# Editing a nanobody against a bacterial SMI1/KNR4 family protein

The target, an SMI1/KNR4 family protein from bacteria: MAYFDDLAPCSYFPAGQDSLLAVGWLEQGHLFTQGLVNEDVFEALVRLCVNPWQPVAFAGRHACALCRFSGGPGALVYRDMTVSFGGANVFIPGTERVFVAPTLVVHYIDAHGYAPPREFLDAVMGCPEMRSLAYLKALKARGLTAFR

The starting binder, a 124-residue nanobody: QWQLVESGGGLVQAGGSLRLSCTASGRSLIGIPNGWYRQTAGNEREWVAYIYRFGSTDYADSVKGRFTISRDNAKNTVYLQMNSLKPEDTAVYYCAASDGWADYPDYVGFFDSWGQGTPVTVSS

Computed backbone of the complex, before any changes:
Amino acid sequence: MAYFDDLAPCSYFPAGQDSLLAVGWLEQGHLFTQGLVNEDVFEALVRLCVNPWQPVAFAGRHACALCRFSGGPGALVYRDMTVSFGGANVFIPGTERVFVAPTLVVHYIDAHGYAPPREFLDAVMGCPEMRSLAYLKALKARGLTAFR
Amino acid sequence: QWQLVESGGGLVQAGGSLRLSCTASGRSLIGIPNGWYRQTAGNEREWVAYIYRFGSTDYADSVKGRFTISRDNAKNTVYLQMNSLKPEDTAVYYCAASDGWADYPDYVGFFDSWGQGTPVTVSS
């Protein structure tokens, strides 16, 4: 998995780079902001990551490089929700651009104290139901449609 | 700093169960990742189980399916339920906590606070 500074243009995907801001593309040896994330925000983010809209299919499984002894869990189970880790990403409409995070971001928050940028957390709380018409319209309004 | 006290160890037959407790005083364990480690004579401490900030968990392969870590925030206590015990589970079990947001999981060099340990002996 590639590394990006938070809020940097995300060039991981073949198109839509002008619309995408990276959040949570962490790597061993690169500093990241640590802090408290409100549990209501964490729950909202987990809910969005359960079955996220995927414009591009990626193969493989991404392990957590920060979990030195185990490579991290393959999934996070929180209440009645399961988030699978691997090639999946979550796209969150922000004010003008779209944030994109690997689903592993919920593990980074839970295990490593990662504190995403405030504007990402605000966008999570304001995000429409995942895959809903409102959600897809929000992405389109920020210049993101299905990759082609 | 945390003052960590483990309890619940003892002698048990193979196939049996024990529940270890680690009660903290001085500071809260809420929002702090906690772990259980074990050590046999002449060996390094071995990671056993880990519980993260919002309650997700991870286990060493040797104990998956048999051991369960949990946390009771009201009692400031972390538990290790050990089922289907084997003679190779014989060790002194230690509870550990870290004093911050530091990069887990750096092994023992990261943890600021350890309990005195609780011995567990599993007879065949």

The site combines helices, strands and loops. The nanobody's CDR2 loop meets the target's helical Glu39, Phe42, Asp110 and Ala111, plus strand residues Leu76 and Tyr78. CDR3 reaches target loop residues Leu36, Cys67 and Gly113, while binder Trp47 and Asp58 touch target Ser70.

Numbering is sequential along each chain and follows no antibody scheme. All structures and binding outcomes here are computed, and none is measured. Each variant is built from the current lead, initially the starting design, and compared with it.

## 1. What if phenylalanine 54 goes to tryptophan and tyrosine 104 to isoleucine?

Binder Phe54, in CDR2, nestles among target Glu39, Phe42, Tyr78 and Asp110. Binder Tyr104, in CDR3, grazes target Leu66.

Result: The variant is expected to be a weaker binder and is dropped. It cannot be placed reliably on the target. Tryptophan may be too bulky, but either edit could be responsible.

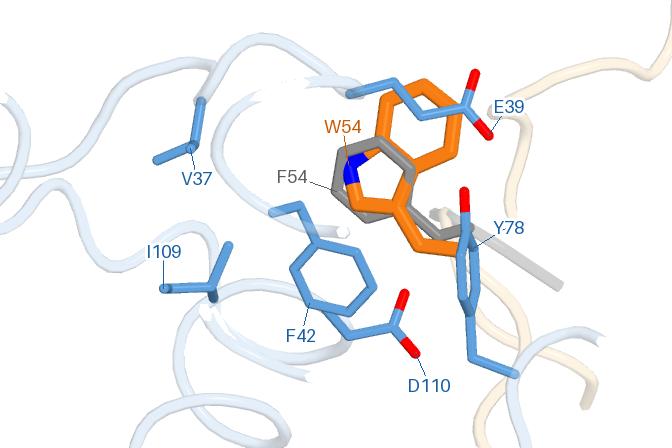
Phenylalanine 54 (old side chain, gray) to tryptophan (new, orange), with target Glu39, Phe42, Tyr78 and Asp110 in blue. Here and below, any dashes link polar atoms that lie close in one sampled model; the description keeps to bonds found in a majority of the models.

## 2. What about arginine 53 to leucine with serine 56 to glycine?

Both CDR2 residues hydrogen-bond to target Asp110, Arg53 through its backbone. Binder Ser56 also touches target Leu76.

Result: A large predicted gain makes this the current lead. Leu53 rests against target Leu36, and both new residues bond to Asp110 through their backbones. Binder Tyr50 gains target Phe69, while binder Pro105 leaves target Cys67. Leucine plausibly suits its nonpolar neighbor, and glycine may help the loop turn around Asp110, but their contributions cannot be separated.

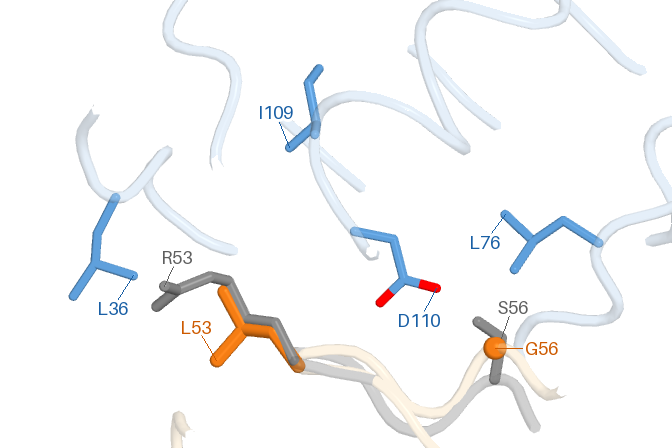
Arginine 53 to leucine and serine 56 to glycine, with target Leu36, Leu76 and Asp110.

## 3. How does phenylalanine 54 to leucine fare?

The binder's ring lies against target Glu39, Phe42, Tyr78 and Asp110.

Result: The calculation strongly disfavors the edit. Leucine keeps only Phe42 and a backbone hydrogen bond to Asp110. The nanobody shifts, pairing its Thr57 backbone with target Val77 and losing contacts at target Phe69 and Ser70. A smaller, branched side chain probably cannot fill the flat ring's space.

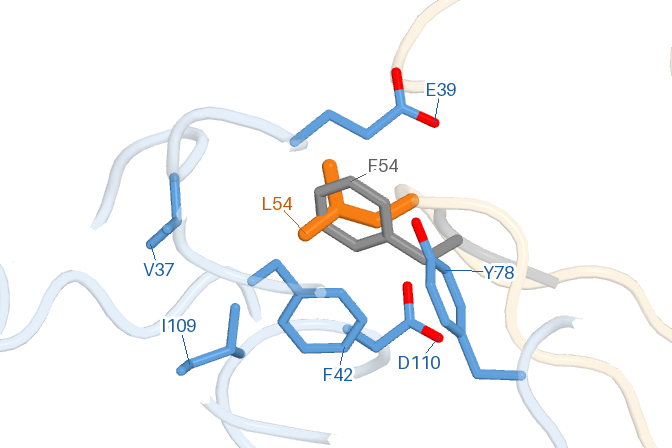
Phenylalanine 54 to leucine, with target Glu39, Phe42, Tyr78 and Asp110.

## 4. What if phenylalanine 54 goes to glutamate and phenylalanine 110 to tyrosine?

Binder Phe54 has both aromatic and acidic neighbors on the target. The binder's own Phe110, in CDR3, makes no lasting contact.

Result: The pair is predicted to be very harmful, and no dependable pose emerges. Glutamate could be repelled by target Glu39 and Asp110, though this variant does not isolate it.

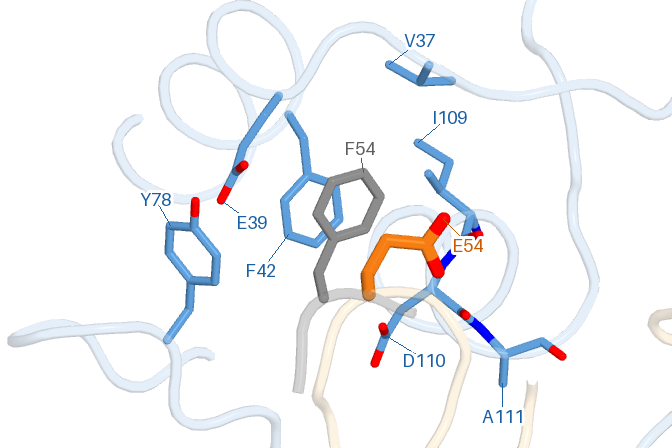
Phenylalanine 54 to glutamate, overlaid on the earlier pose, with target Glu39, Phe42, Tyr78 and Asp110.

## 5. What does glycine 109 to isoleucine do?

Binder Gly109, in CDR3, has no consistent target partner.

Result: The variant outperforms in silico and becomes the current lead. The isoleucine only brushes target Ala111, but binder Tyr104 now meets target His30 and Leu31, and binder Tyr107 meets target Phe32. Replacing flexible glycine may steady CDR3 in a shape that presents these rings.

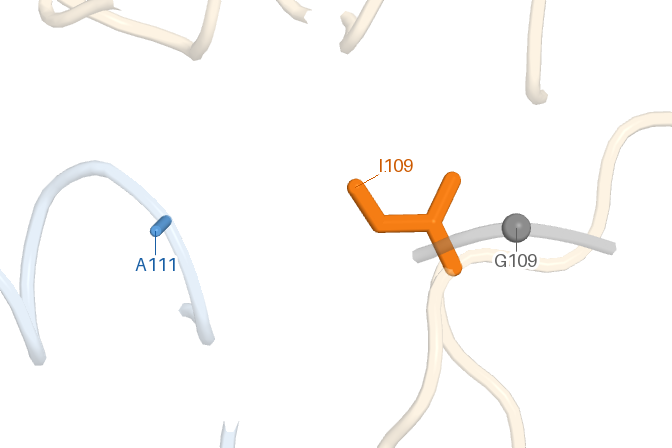
Glycine 109 to isoleucine near target Ala111, with the old binder overlaid on the new pose.

## 6. What about tyrosine 107 to aspartate?

Binder Tyr107 lies against target Phe32 and Gln34 and hydrogen-bonds to the Phe32 backbone.

Result: This is a predicted loss, so tyrosine stays. Asp107 instead forms a salt bridge with target Arg68 and touches target Phe69, while binder Trp101 loses packing against target Ala111. The negative charge may draw CDR3 into a less useful position.

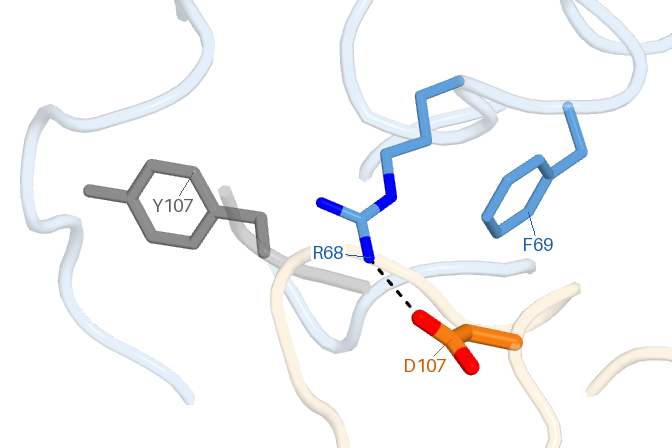
Tyrosine 107 to aspartate near target Arg68 and Phe69, with the old binder overlaid on the new pose.

## 7. How does phenylalanine 54 to tyrosine fare?

In the current lead, binder Phe54 touches target Ile109 as well as Glu39, Phe42, Tyr78 and Asp110.

Result: The edit is predicted to be harmless, but is not adopted. Tyrosine preserves most of the packing and adds a hydrogen bond to the target's Val37 backbone. The shared six-membered ring appears to be what matters.

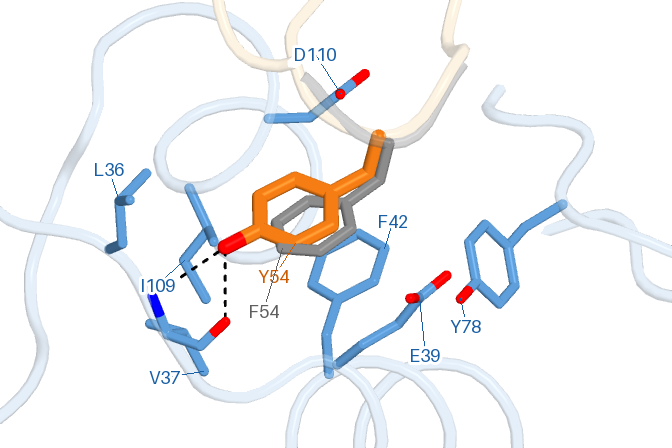
Phenylalanine 54 to tyrosine, with target Val37, Phe42, Tyr78, Ile109 and Asp110.

## 8. What does tyrosine 52 to asparagine do?

Binder Tyr52, in CDR2, covers the target helix at Asp110 and Ala111.

Result: This variant is expected to be a much weaker binder, and its placement is uncertain. Small, polar asparagine probably cannot replace the broad surface the ring lays against the helix.

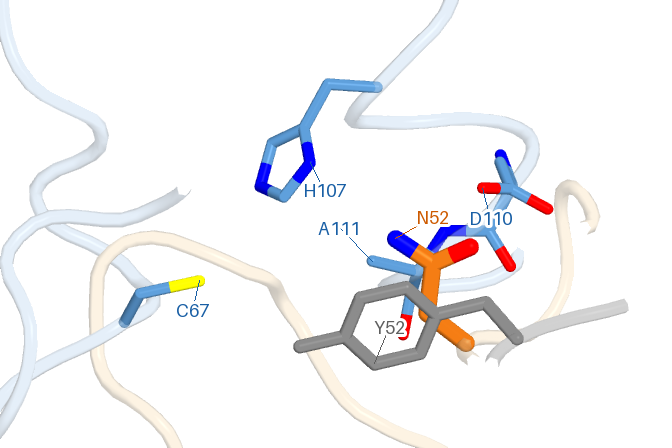
Tyrosine 52 to asparagine, overlaid on the earlier pose, with target Cys67, His107, Asp110 and Ala111.

## 9. What if tyrosine 50 goes to alanine and leucine 53 to tryptophan?

Binder Tyr50, in CDR2, touches target Phe69. Binder Leu53 now engages the target through backbone hydrogen bonds to Asp110.

Result: The calculation is about neutral, and the current lead stands. Ala50 loses its contact, while Trp53 keeps the backbone bonds and reaches target Leu36. Binder Asp106 also gains a salt bridge to target Arg68. Both positions may be tolerant, or the effects may cancel.

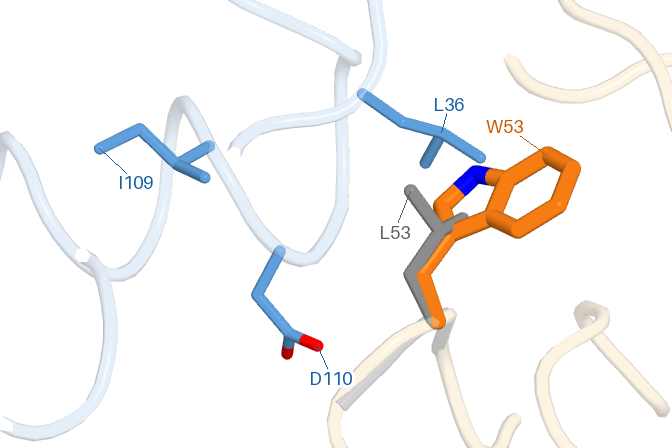
Leucine 53 to tryptophan, with target Leu36, Ile109 and Asp110.

## 10. What about tyrosine 107 to phenylalanine?

This removes the hydroxyl from binder Tyr107, which touches target Phe32 and Gln34 and bonds to the Phe32 backbone.

Result: Predicted binding is essentially unchanged, and the edit is left out. The ring still meets Phe32, and its backbone bonds to target His112. The hydroxyl seems dispensable.

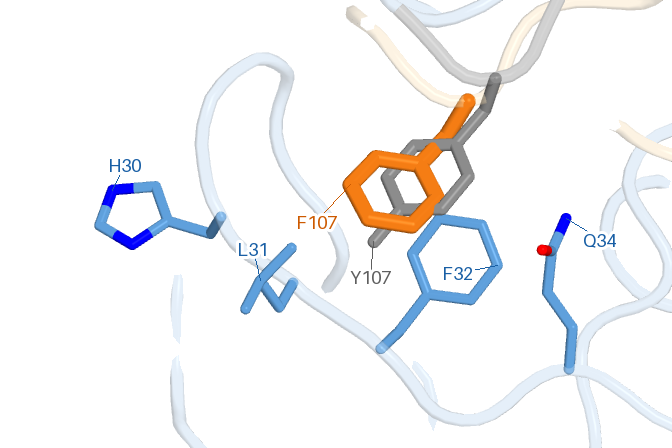
Tyrosine 107 to phenylalanine, with target His30, Leu31, Phe32 and Gln34.

## 11. What if leucine 53 goes to histidine and tyrosine 107 to arginine?

Binder Leu53 offers its backbone to target Asp110, while binder Tyr107 leans on target Phe32 and Gln34.

Result: The variant roughly ties in silico and is not kept. His53 retains the backbone bonds, which apparently accept varied side chains. Arg107 finds no stable partner, though binder Trp101 gains target Leu36. Ring loss alone therefore may not explain the earlier aspartate result.

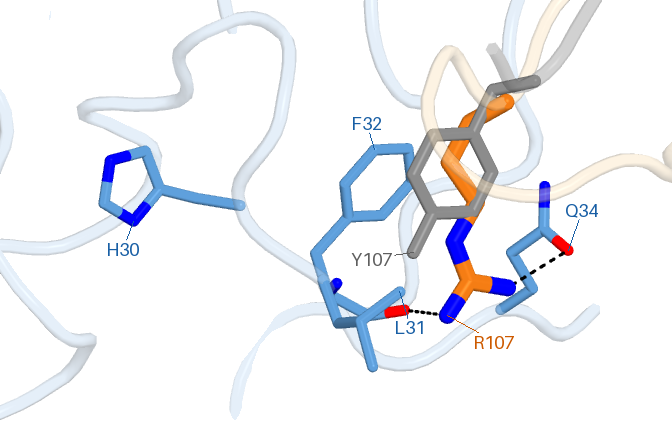
Tyrosine 107 to arginine, with target His30, Leu31, Phe32 and Gln34.

## 12. What about tyrosine 52 to lysine with phenylalanine 54 to histidine?

Both binder rings touch target Asp110, with Tyr52 extending to target Ala111 and Phe54 to target Phe42 and Tyr78.

Result: A large predicted loss follows, with no trustworthy pose. More polar side chains probably pack poorly here, although neither edit can be blamed individually.

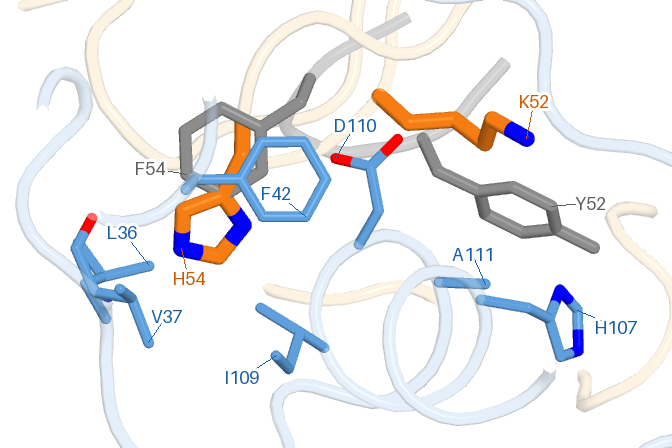
Tyrosine 52 to lysine and phenylalanine 54 to histidine, with target Phe42, His107, Asp110 and Ala111.

## 13. How does phenylalanine 54 to leucine fare in the current lead?

The binder now carries isoleucine at 109, and its Phe54 contacts target Glu39, Phe42, Tyr78, Ile109 and Asp110.

Result: Again the edit is predicted to be very harmful. Leucine touches target Leu36 and Phe42 but misses Tyr78 and Ile109, and binder Asp58 releases target Ser70 and Gly72. Hydrophobicity without the ring's shape seems insufficient.

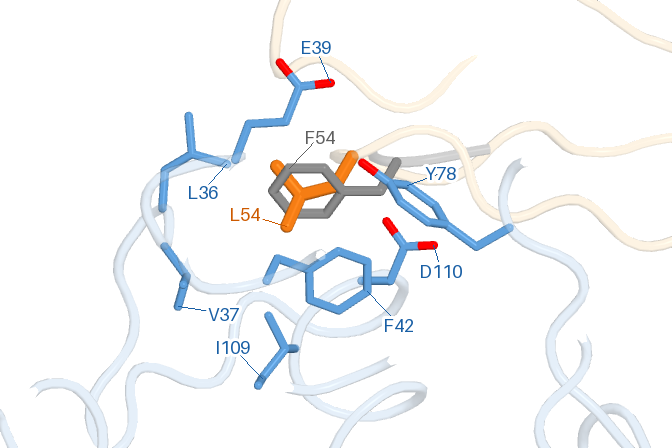
Phenylalanine 54 to leucine, with target Leu36, Phe42, Tyr78, Ile109 and Asp110.

## 14. What if phenylalanine 54 goes to valine and tyrosine 104 to leucine?

Binder Phe54 sits against target Phe42 and Tyr78, while binder Tyr104 lies along target Gly29, His30 and Leu31.

Result: The variant badly underperforms in silico and has no clear docking position. Valine is even smaller than leucine and likely underfills the space at 54, but the other edit may contribute.

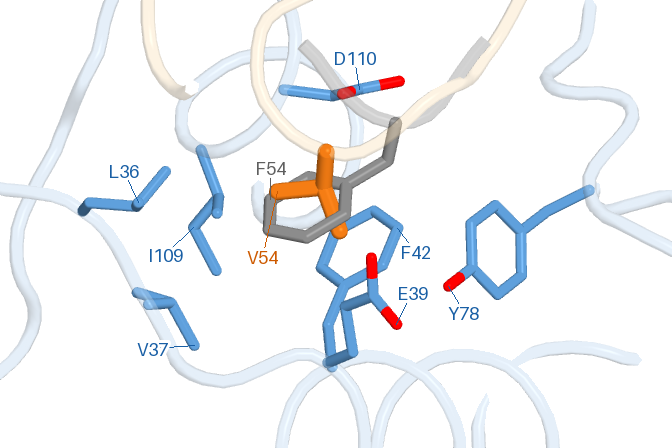
Phenylalanine 54 to valine, with target Glu39, Phe42, Tyr78, Ile109 and Asp110.

## 15. What does tyrosine 50 to glutamate do?

Binder Tyr50 rests on the target loop at Phe69.

Result: The calculation neither favors nor disfavors the edit, so the current lead remains. Glu50 makes no lasting contact, while binder Val108 picks up target Arg68. The ring at 50 appears optional.

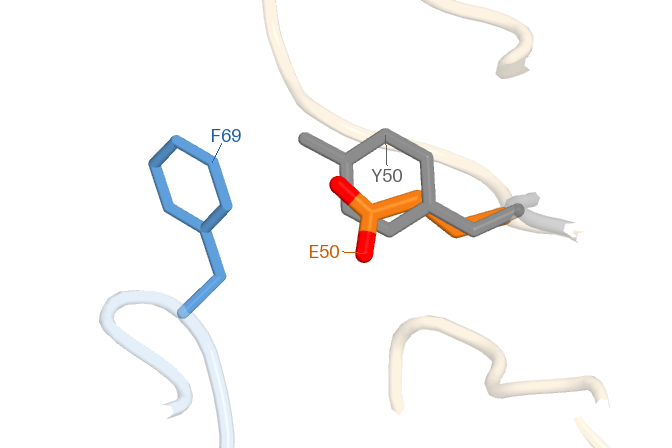
Tyrosine 50 to glutamate, with target Phe69.

## 16. What about tyrosine 50 to isoleucine with aspartate 58 to glycine?

Binder Tyr50 touches target Phe69. Binder Asp58, in CDR2, hydrogen-bonds to target Ser70 and contacts Gly72 and Pro73.

Result: The pair is strongly disfavored by the calculation. Both positions disengage, and binder Trp47 loses target Ser70. Since position 50 tolerates other edits, losing Asp58 is the likelier cause, though that edit is never tested alone.

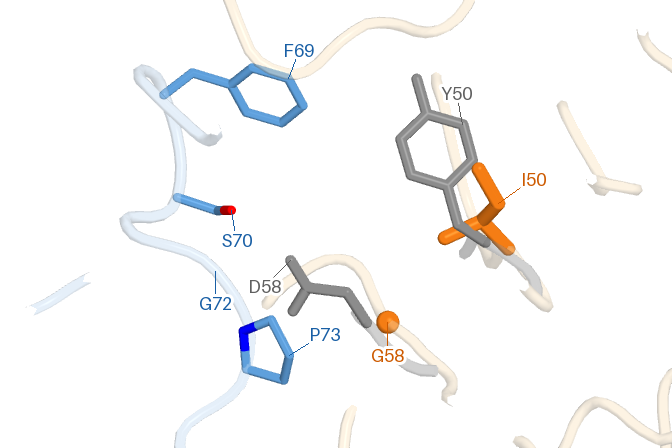
Tyrosine 50 to isoleucine and aspartate 58 to glycine, with target Phe69, Ser70, Gly72 and Pro73.

## What this target wants

The best design is variant 5, carrying arginine 53 to leucine, serine 56 to glycine and glycine 109 to isoleucine. It is expected to be a much stronger binder than the start, with moderate confidence in the modelled interface.

Its sequence: QWQLVESGGGLVQAGGSLRLSCTASGRSLIGIPNGWYRQTAGNEREWVAYIYLFGGTDYADSVKGRFTISRDNAKNTVYLQMNSLKPEDTAVYYCAASDGWADYPDYVIFFDSWGQGTPVTVSS

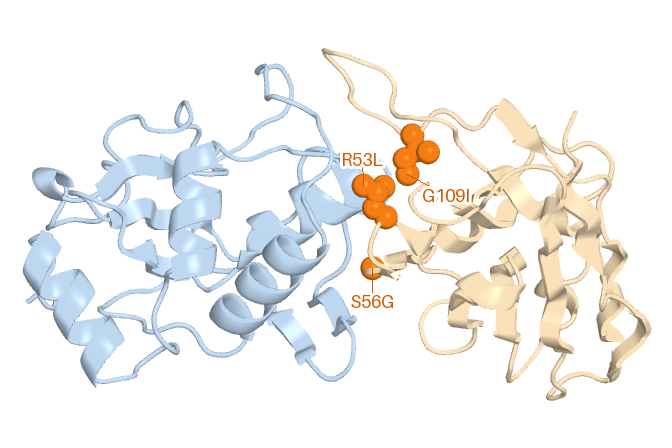
The final complex, with the target pale blue, the binder pale orange and the changed side chains as orange spheres.

The predictions favor an aromatic CDR2 core around target Asp110: tyrosine at binder position 52, and phenylalanine or tyrosine at 54. Binder positions 53, 54 and 56 supply backbone hydrogen bonds to that aspartate. Leu53 and Gly56 are favored as a pair, though 53 appears to accept other side chains.

On one flank, the predictions support keeping binder Trp47 and Asp58 against the target loop around Ser70. On the other, they favor isoleucine over glycine at binder 109, with binder Trp101 beside target Ala111 to Gly113 and binder Tyr104 along target Gly29 to Leu31.

Binder positions 50 and 107 are more forgiving. The calculations argue against leucine at 54, asparagine at 52 and aspartate at 107. On the weaker evidence of paired edits, they also discourage lysine at 52, glycine at 58, and tryptophan, glutamate, histidine or valine at 54.